Designing a minibinder for an S24 family peptidase

The starting design is an 85-residue minibinder set against an S24 family peptidase from Muribaculaceae, whose sequence here may be a single domain.

Target: CERFPVITTFPAYDFTIKIEGDSMAPDYLSGDELACRFVDDPANIKWGEPHILDTRDGVVFKIPYFGGDQIMCRSINPDGPSFLVDCADVLHVASIVGFTRQLQP

Starting design: QLVVDEEALRVSLEATHAAFDAAYELRKEAETEEERRRVVERLRRLGASVEYDSEDGLLSVEFRVPSLDPDETLVIRLHPEERER

The two are predicted to dock like this:
Amino acid sequence: CERFPVITTFPAYDFTIKIEGDSMAPDYLSGDELACRFVDDPANIKWGEPHILDTRDGVVFKIPYFGGDQIMCRSINPDGPSFLVDCADVLHVASIVGFTRQLQP
Amino acid sequence: QLVVDEEALRVSLEATHAAFDAAYELRKEAETEEERRRVVERLRRLGASVEYDSEDGLLSVEFRVPSLDPDETLVIRLHPEERER
Repeated sequence: CERFPVITTFPAYDFTIKIEGDSMAPDYLSGDELACRFVDDPANIKWGEPHILDTRDGVVFKIPYFGGDQIMCRSINPDGPSFLVDCADVLHVASIVGFTRQLQP
Repeated sequence: QLVVDEEALRVSLEATHAAFDAAYELRKEAETEEERRRVVERLRRLGASVEYDSEDGLLSVEFRVPSLDPDETLVIRLHPEERER
């Protein structure tokens, strides 16, 4: 069992976020710690790839799809939720540049 | 029907947005120890857990944030820097 200076080999990142929940399974599992880098210009959002969105009503870890004045946020897990977020409500955006996962204790 | 405490949620969201602002400020180079200390103190006032790792002075700041997915918990962590000491 290892921990994980693995983060030191990632691309530059700005913060990490630990997730609990299965909505982005199987690609991301509960307990994963995601290395995230801010996206300064919303035009640089990579639609169809996972992102973190800090929105007025809460934080989102989902896959964003372009929807004009709204962003459609979808889970990878087919049983997970999808929802729309108004672009005007998005305060910060970050992409995922790596993650660490602890195998079993 | 269960009633959500709207004021508690509002306070938590404000703290969340301030935590993201703080992470962004650290990225832009908190160039001095005083600047970093101000950011950490702001996060502590917002309810973040702050731990020092005494081995190398590494600061770990942790903050739980409300998710729009109600079945998901998200915890932001800042691993400030590896500053030598």

The binder's first helix lies across a largely hydrophobic target patch. Its third strand pairs with the target strand running from Thr16 to Glu20, and the preceding loop hydrogen-bonds to the backbone of target Val59. All structures and outcomes come from computation, and none has been measured in the laboratory.

Each variant is built from and compared with the working design, the best so far. Substitutions always refer to the binder.

1. Problem: Binder Phe20, on the helix, nestles among target Phe15, Phe38, Ile52, Asp54, Val59 and His92. Leu74, on the third strand, touches target Ile17, Ile19 and Val59. What follows from Phe20→Met with Leu74→Val?

Solution: The pair is predicted to be severely damaging. No reliable binding arrangement emerges. Both substitutions probably thin the hydrophobic packing, though this variant cannot apportion blame.

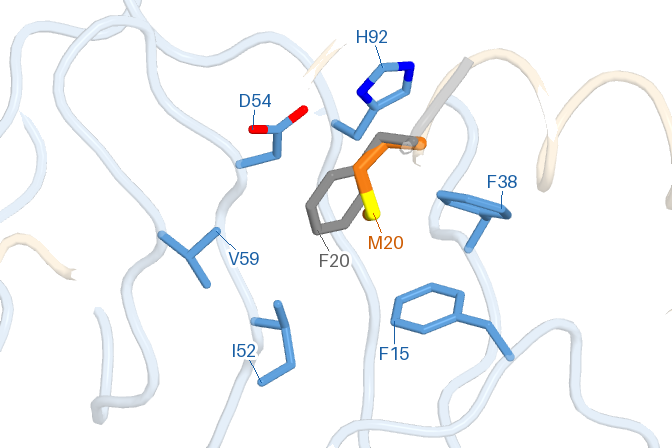
Phe20→Met beside target Phe15, Phe38, Ile52 and Val59, with the old side chain gray, the new one orange and target residues blue. Dashes in these pictures mark polar contacts in a single prediction; the discussion ignores those that don't recur across predictions.

2. Problem: How does Phe20→Met fare alone in that same patch?

Solution: It underperforms in silico. Methionine keeps target Phe15, Phe38, Asp54 and His92 but loses Ile52 and Val59, suggesting that a flexible chain fills the site less well than a flat ring. The milder loss implies that Leu74→Val contributed to the previous result.

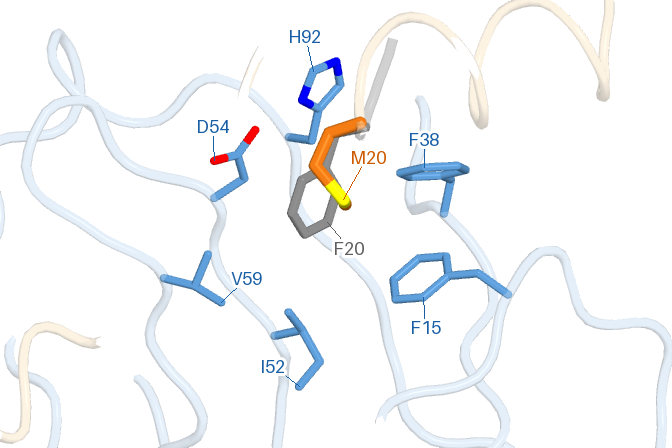
Phe20→Met among target Phe15, Phe38, Ile52, Asp54, Val59 and His92.

3. Problem: On the helix, binder His17 hydrogen-bonds to target Asp54 and touches Arg56 and Leu91. On the third strand, binder Leu78 rests against target Phe15. What do His17→Ala and Leu78→Arg do together?

Solution: The prediction is that they are damaging. Neither new residue keeps a steady contact. Alanine cannot supply the hydrogen bond, and arginine may suit the hydrophobic spot poorly; either could explain the loss.

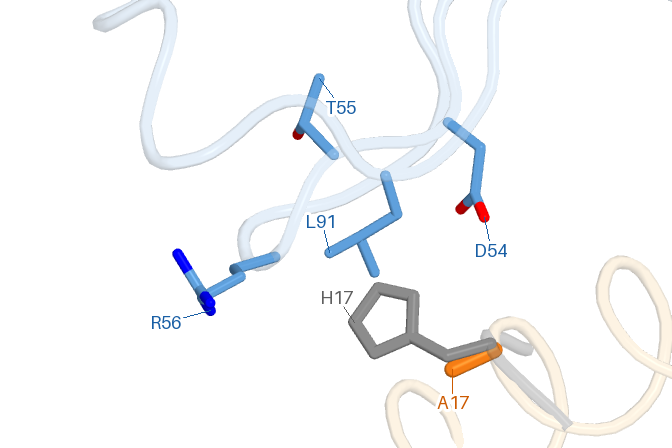
His17→Ala near target Asp54, Thr55, Arg56 and Leu91.

4. Problem: What happens when Phe20→Val puts a small hydrophobic side chain between the target's Phe15 and Phe38?

Solution: This variant underperforms badly in silico. The complex cannot be modelled with confidence, probably because valine is too short to span the patch.

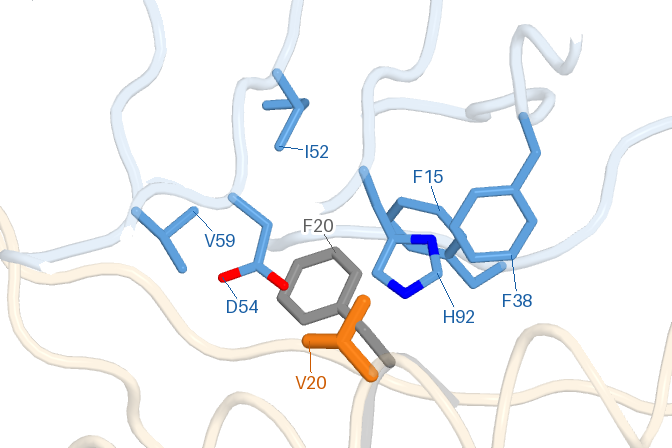
Phe20→Val with target Phe15, Phe38 and their neighbors.

5. Problem: Binder Tyr24, on the helix, touches target Phe38 and hydrogen-bonds to Asp40, while binder Leu74 meets target Ile17, Ile19 and Val59. What is the effect of Tyr24→Phe with Leu74→Phe?

Solution: The combination is predicted to be damaging. Binder Phe24 lacks the hydroxyl that bonded to target Asp40. Binder Phe74 additionally reaches target Phe61, but binder Phe20 loses target Ile52 and Val59. The added bulk may disturb neighboring packing, although the substitutions are not tested separately.

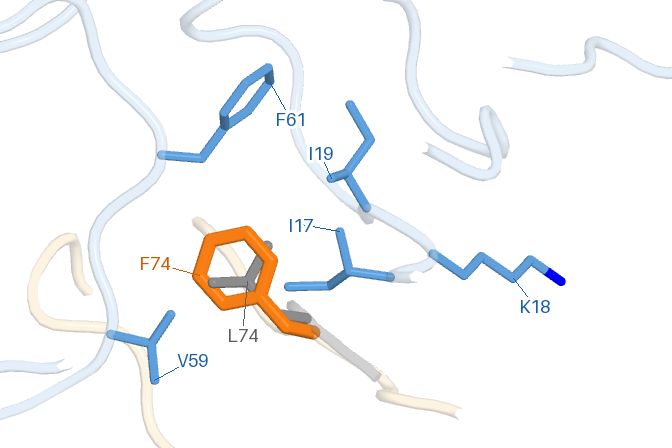
Leu74→Phe beside target Ile17, Ile19, Val59 and Phe61.

6. Problem: In the loop, binder Leu68 lies against target Asp57, Gly58, Val60 and Phe83, and its backbone bonds to Val59. How does Leu68→Gln compare?

Solution: Glutamine underperforms leucine in silico. It retains those contacts and adds a hydrogen bond to target Thr55, while binder Phe20 loses target Ile52. The new bond may not repay the cost of placing a polar amide against hydrophobic side chains.

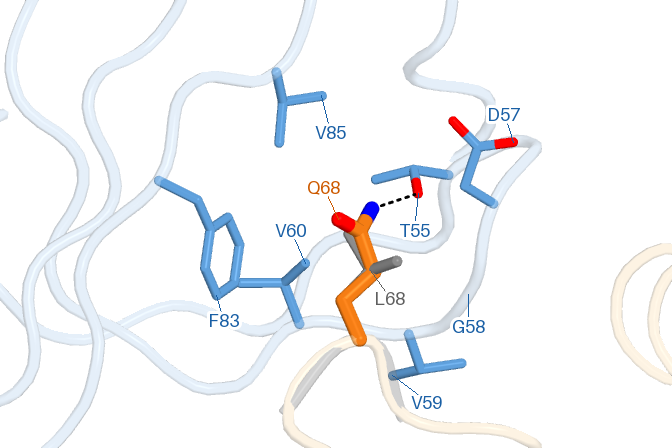
Leu68→Gln near target Thr55, Val60 and Phe83.

7. Problem: Binder Leu78 touches only target Phe15. What does Leu78→Trp do there?

Solution: Tryptophan is predicted to be damaging. It merely grazes target Asp14 and Phe15, and binder Phe20 loses target Val59. The large ring apparently cannot settle where leucine fits.

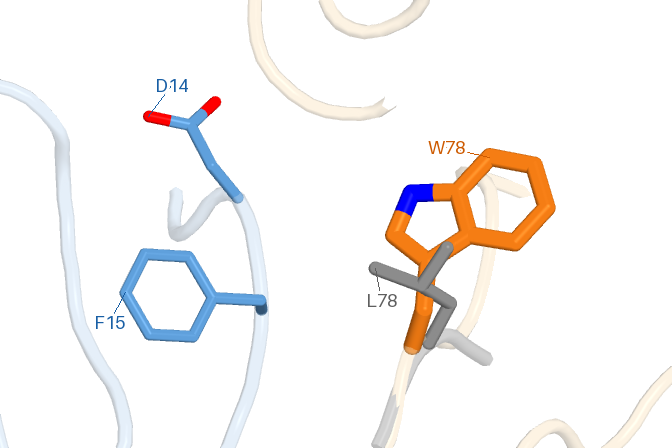
Leu78→Trp next to target Asp14 and Phe15.

8. Problem: Binder Glu62, on the second strand, has no lasting target contact. Binder Glu72, in the loop, hydrogen-bonds to target Ser23 and forms a salt bridge with Lys62. What comes of Glu62→Val with Glu72→Ala?

Solution: In silico, the variant underperforms. Neither new residue engages the target, the binder shifts, and its Leu78 leaves target Phe15. Losing the polar anchor at position 72 is the likelier cause, though it is not isolated.

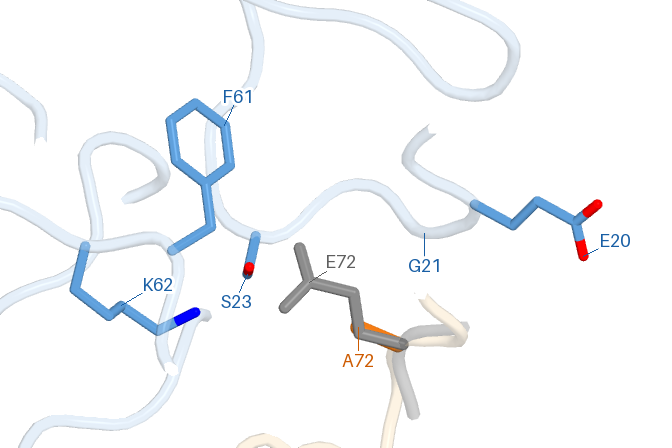
Glu72→Ala near target Ser23 and Lys62.

9. Problem: On the helix, binder Leu13 touches target Asp57, and binder Asp21 hydrogen-bonds to target His92. How do Leu13→Phe and Asp21→Asn fare?

Solution: Together they are predicted to be highly damaging. With no trustworthy model of the complex, the cause stays open: the ring might crowd the interface, or the neutral amide might partner histidine less well.

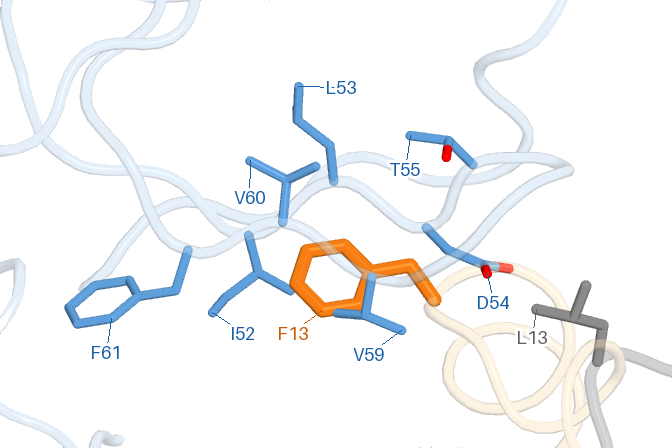
Leu13→Phe laid onto the earlier design's pose, near target Asp54, Thr55 and Val59.

10. Problem: What if Phe20→Glu brings a charge to the patch around target Phe15, Phe38 and Asp54?

Solution: Glutamate underperforms by a wide margin in silico. The binder finds no convincing placement. Burying a carboxylate among hydrophobic residues, close to another acid, is probably costly.

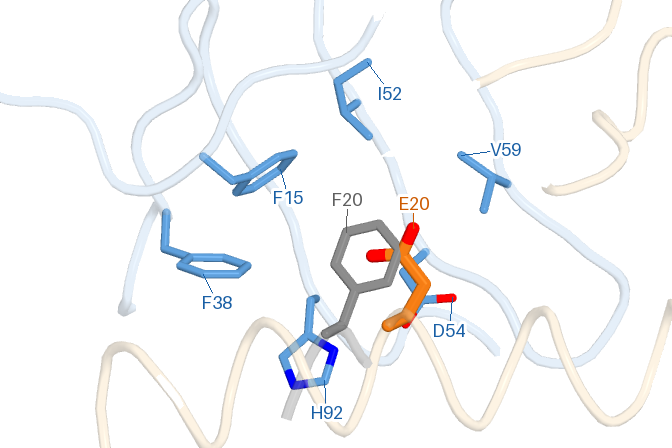
Phe20→Glu amid target Phe15, Phe38, Asp54 and His92.

11. Problem: On the third strand, binder Thr73 touches target Glu20 and pairs with its backbone, while binder Val75 pairs with the backbone of target Lys18. What do Thr73→Ala and Val75→Thr change?

Solution: Both together are predicted to be tolerated, performing about as before, and the working design stands. The strand pairing survives, presumably because it relies on main-chain atoms, although binder Ser67 loses its bond to target Val59.

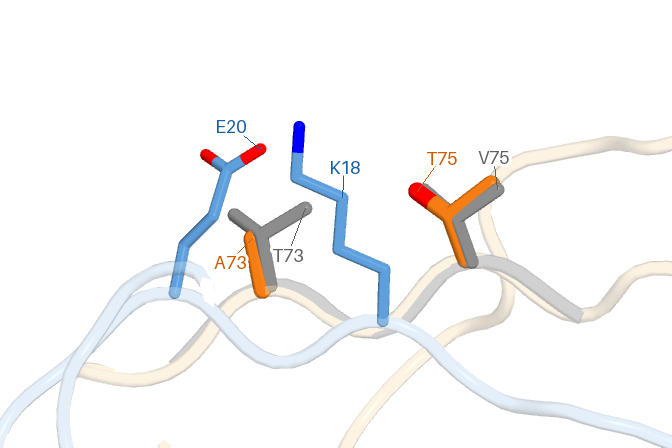
Thr73→Ala and Val75→Thr opposite target Lys18 and Glu20.

12. Problem: How does Phe20→Ile, somewhat larger than valine, fare in the patch around target Phe15 and Phe38?

Solution: Isoleucine is predicted to be very damaging, and again no dependable complex forms. Hydrophobicity alone seems insufficient: methionine partly substitutes, but the beta-branched residues probably lack the reach and shape.

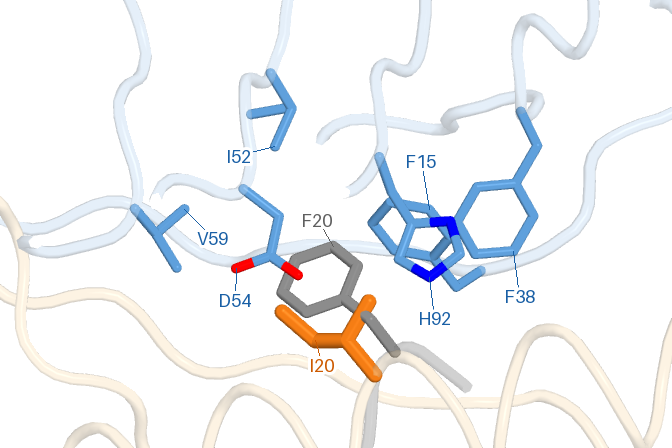
Phe20→Ile facing target Phe15, Phe38, Ile52 and Val59.

13. Problem: What results when Thr73→Tyr enlarges the side chain touching target Glu20?

Solution: The substitution underperforms in silico. Its own contacts are unchanged, while binder Leu78 loses target Phe15. A bulky ring may nudge the strand, but the contacts offer no clear explanation.

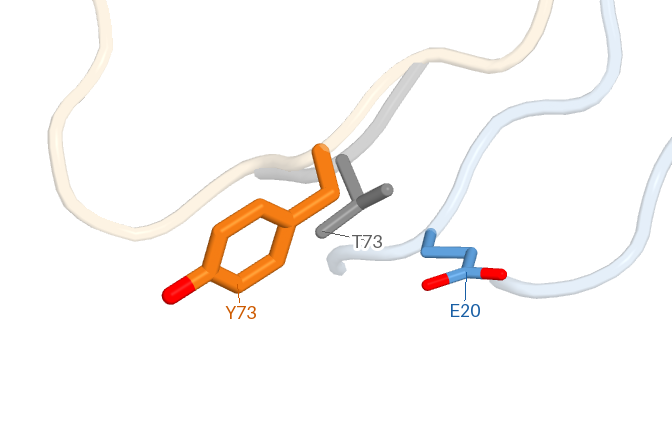
Thr73→Tyr beside target Glu20.

14. Problem: Binder Arg77, on the third strand, pairs with the backbone of target Thr16, forms a salt bridge with Glu33 and sits near the like-charged Lys18. What happens with Arg77→Leu plus Thr73→Phe, opposite target Glu20?

Solution: This pairing is predicted to be damaging. Backbone bonds persist and leucine touches target Thr16, but the salt bridge disappears along with the like-charge contact. Either that lost bridge or another ring at position 73 could be responsible.

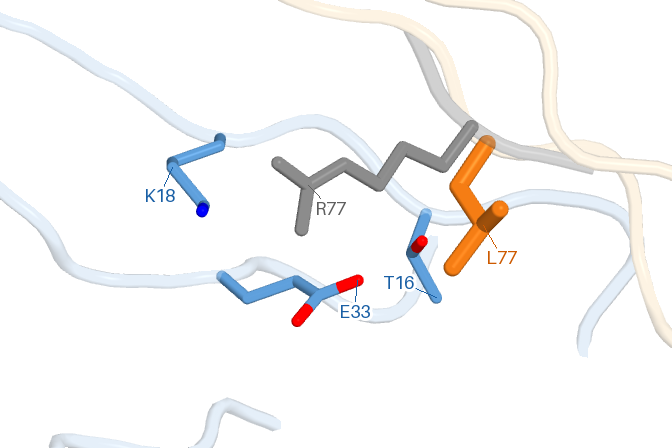
Arg77→Leu near target Thr16, Lys18 and Glu33.

15. Problem: Binder Lys28, farther along the helix, makes no persistent target contact. What does Lys28→His do?

Solution: It greatly outperforms the working design in silico and takes its place. Histidine lies against target Asp14 and hydrogen-bonds to it, and binder Loop residue Asp69 gains target Phe83. Binder Tyr24 and Arg27 lose their bonds to target Asp40, and Arg27 also leaves target Phe38. The compact ring probably anchors this end of the helix better than a flexible lysine, outweighing those losses.

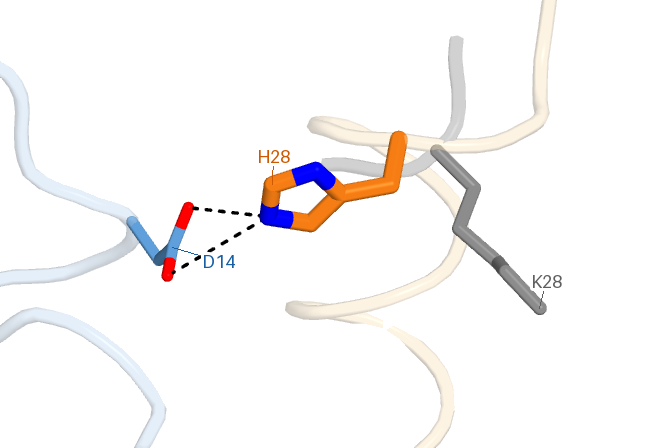
Lys28→His beside target Asp14.

16. Problem: In the working design, now carrying His28, binder Ile76 on the third strand touches target Phe15, and Glu82 in the tail has no steady partner. What do Ile76→Met and Glu82→Tyr bring?

Solution: The pair is predicted to be advantageous and is kept. Methionine reaches target Ile17 as well as Phe15, and tyrosine settles against target Val6 and Thr8. Binder Tyr24 regains target Asp40, and binder Asp53 forms a salt bridge with target Arg3. Broader packing plausibly explains the gain, but neither substitution can be credited alone.

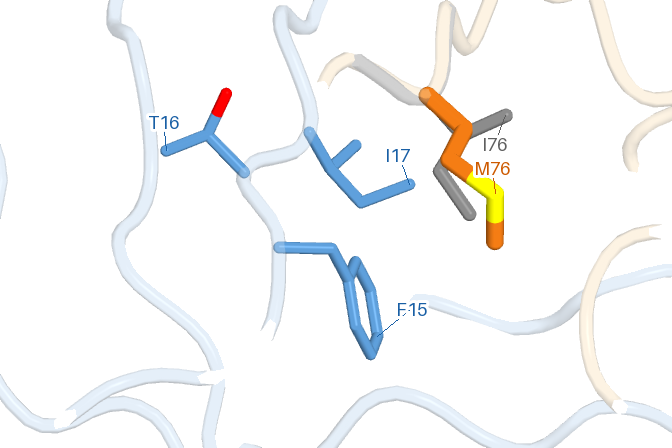
Ile76→Met with target Phe15, Thr16 and Ile17.

The best design overall carries Lys28→His, Ile76→Met and Glu82→Tyr. It far outperforms the start in silico, and its interface is modelled with confidence.

Final design: QLVVDEEALRVSLEATHAAFDAAYELRHEAETEEERRRVVERLRRLGASVEYDSEDGLLSVEFRVPSLDPDETLVMRLHPEYRER

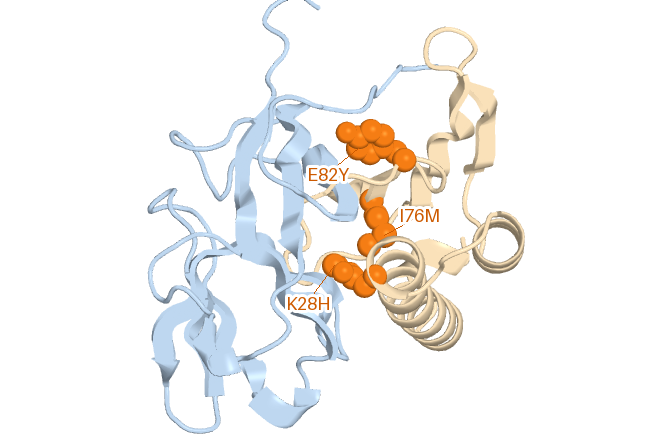
The whole final complex, with the target pale blue, the binder pale orange and side chains that differ from the start as orange spheres.

For this target, the predictions favor phenylalanine at binder position 20, filling the patch around target Phe15, Phe38, Ile52 and Val59. They also favor leucine at 68 and 78, and histidine at 28 against target Asp14. Combined substitutions give less certain support to leucine at 74, methionine at 76 and tyrosine at 82. Similar evidence suggests keeping binder His17, Asp21, Glu72 and Arg77 as polar partners for target Asp54, His92, Lys62 and Glu33, respectively.

The modelled interface also rests on backbone pairing along the third strand, where small side chains suffice at 73 and 75. The predictions argue against aliphatic or acidic residues at 20, a polar amide at 68, and bulky rings at 73 or 78.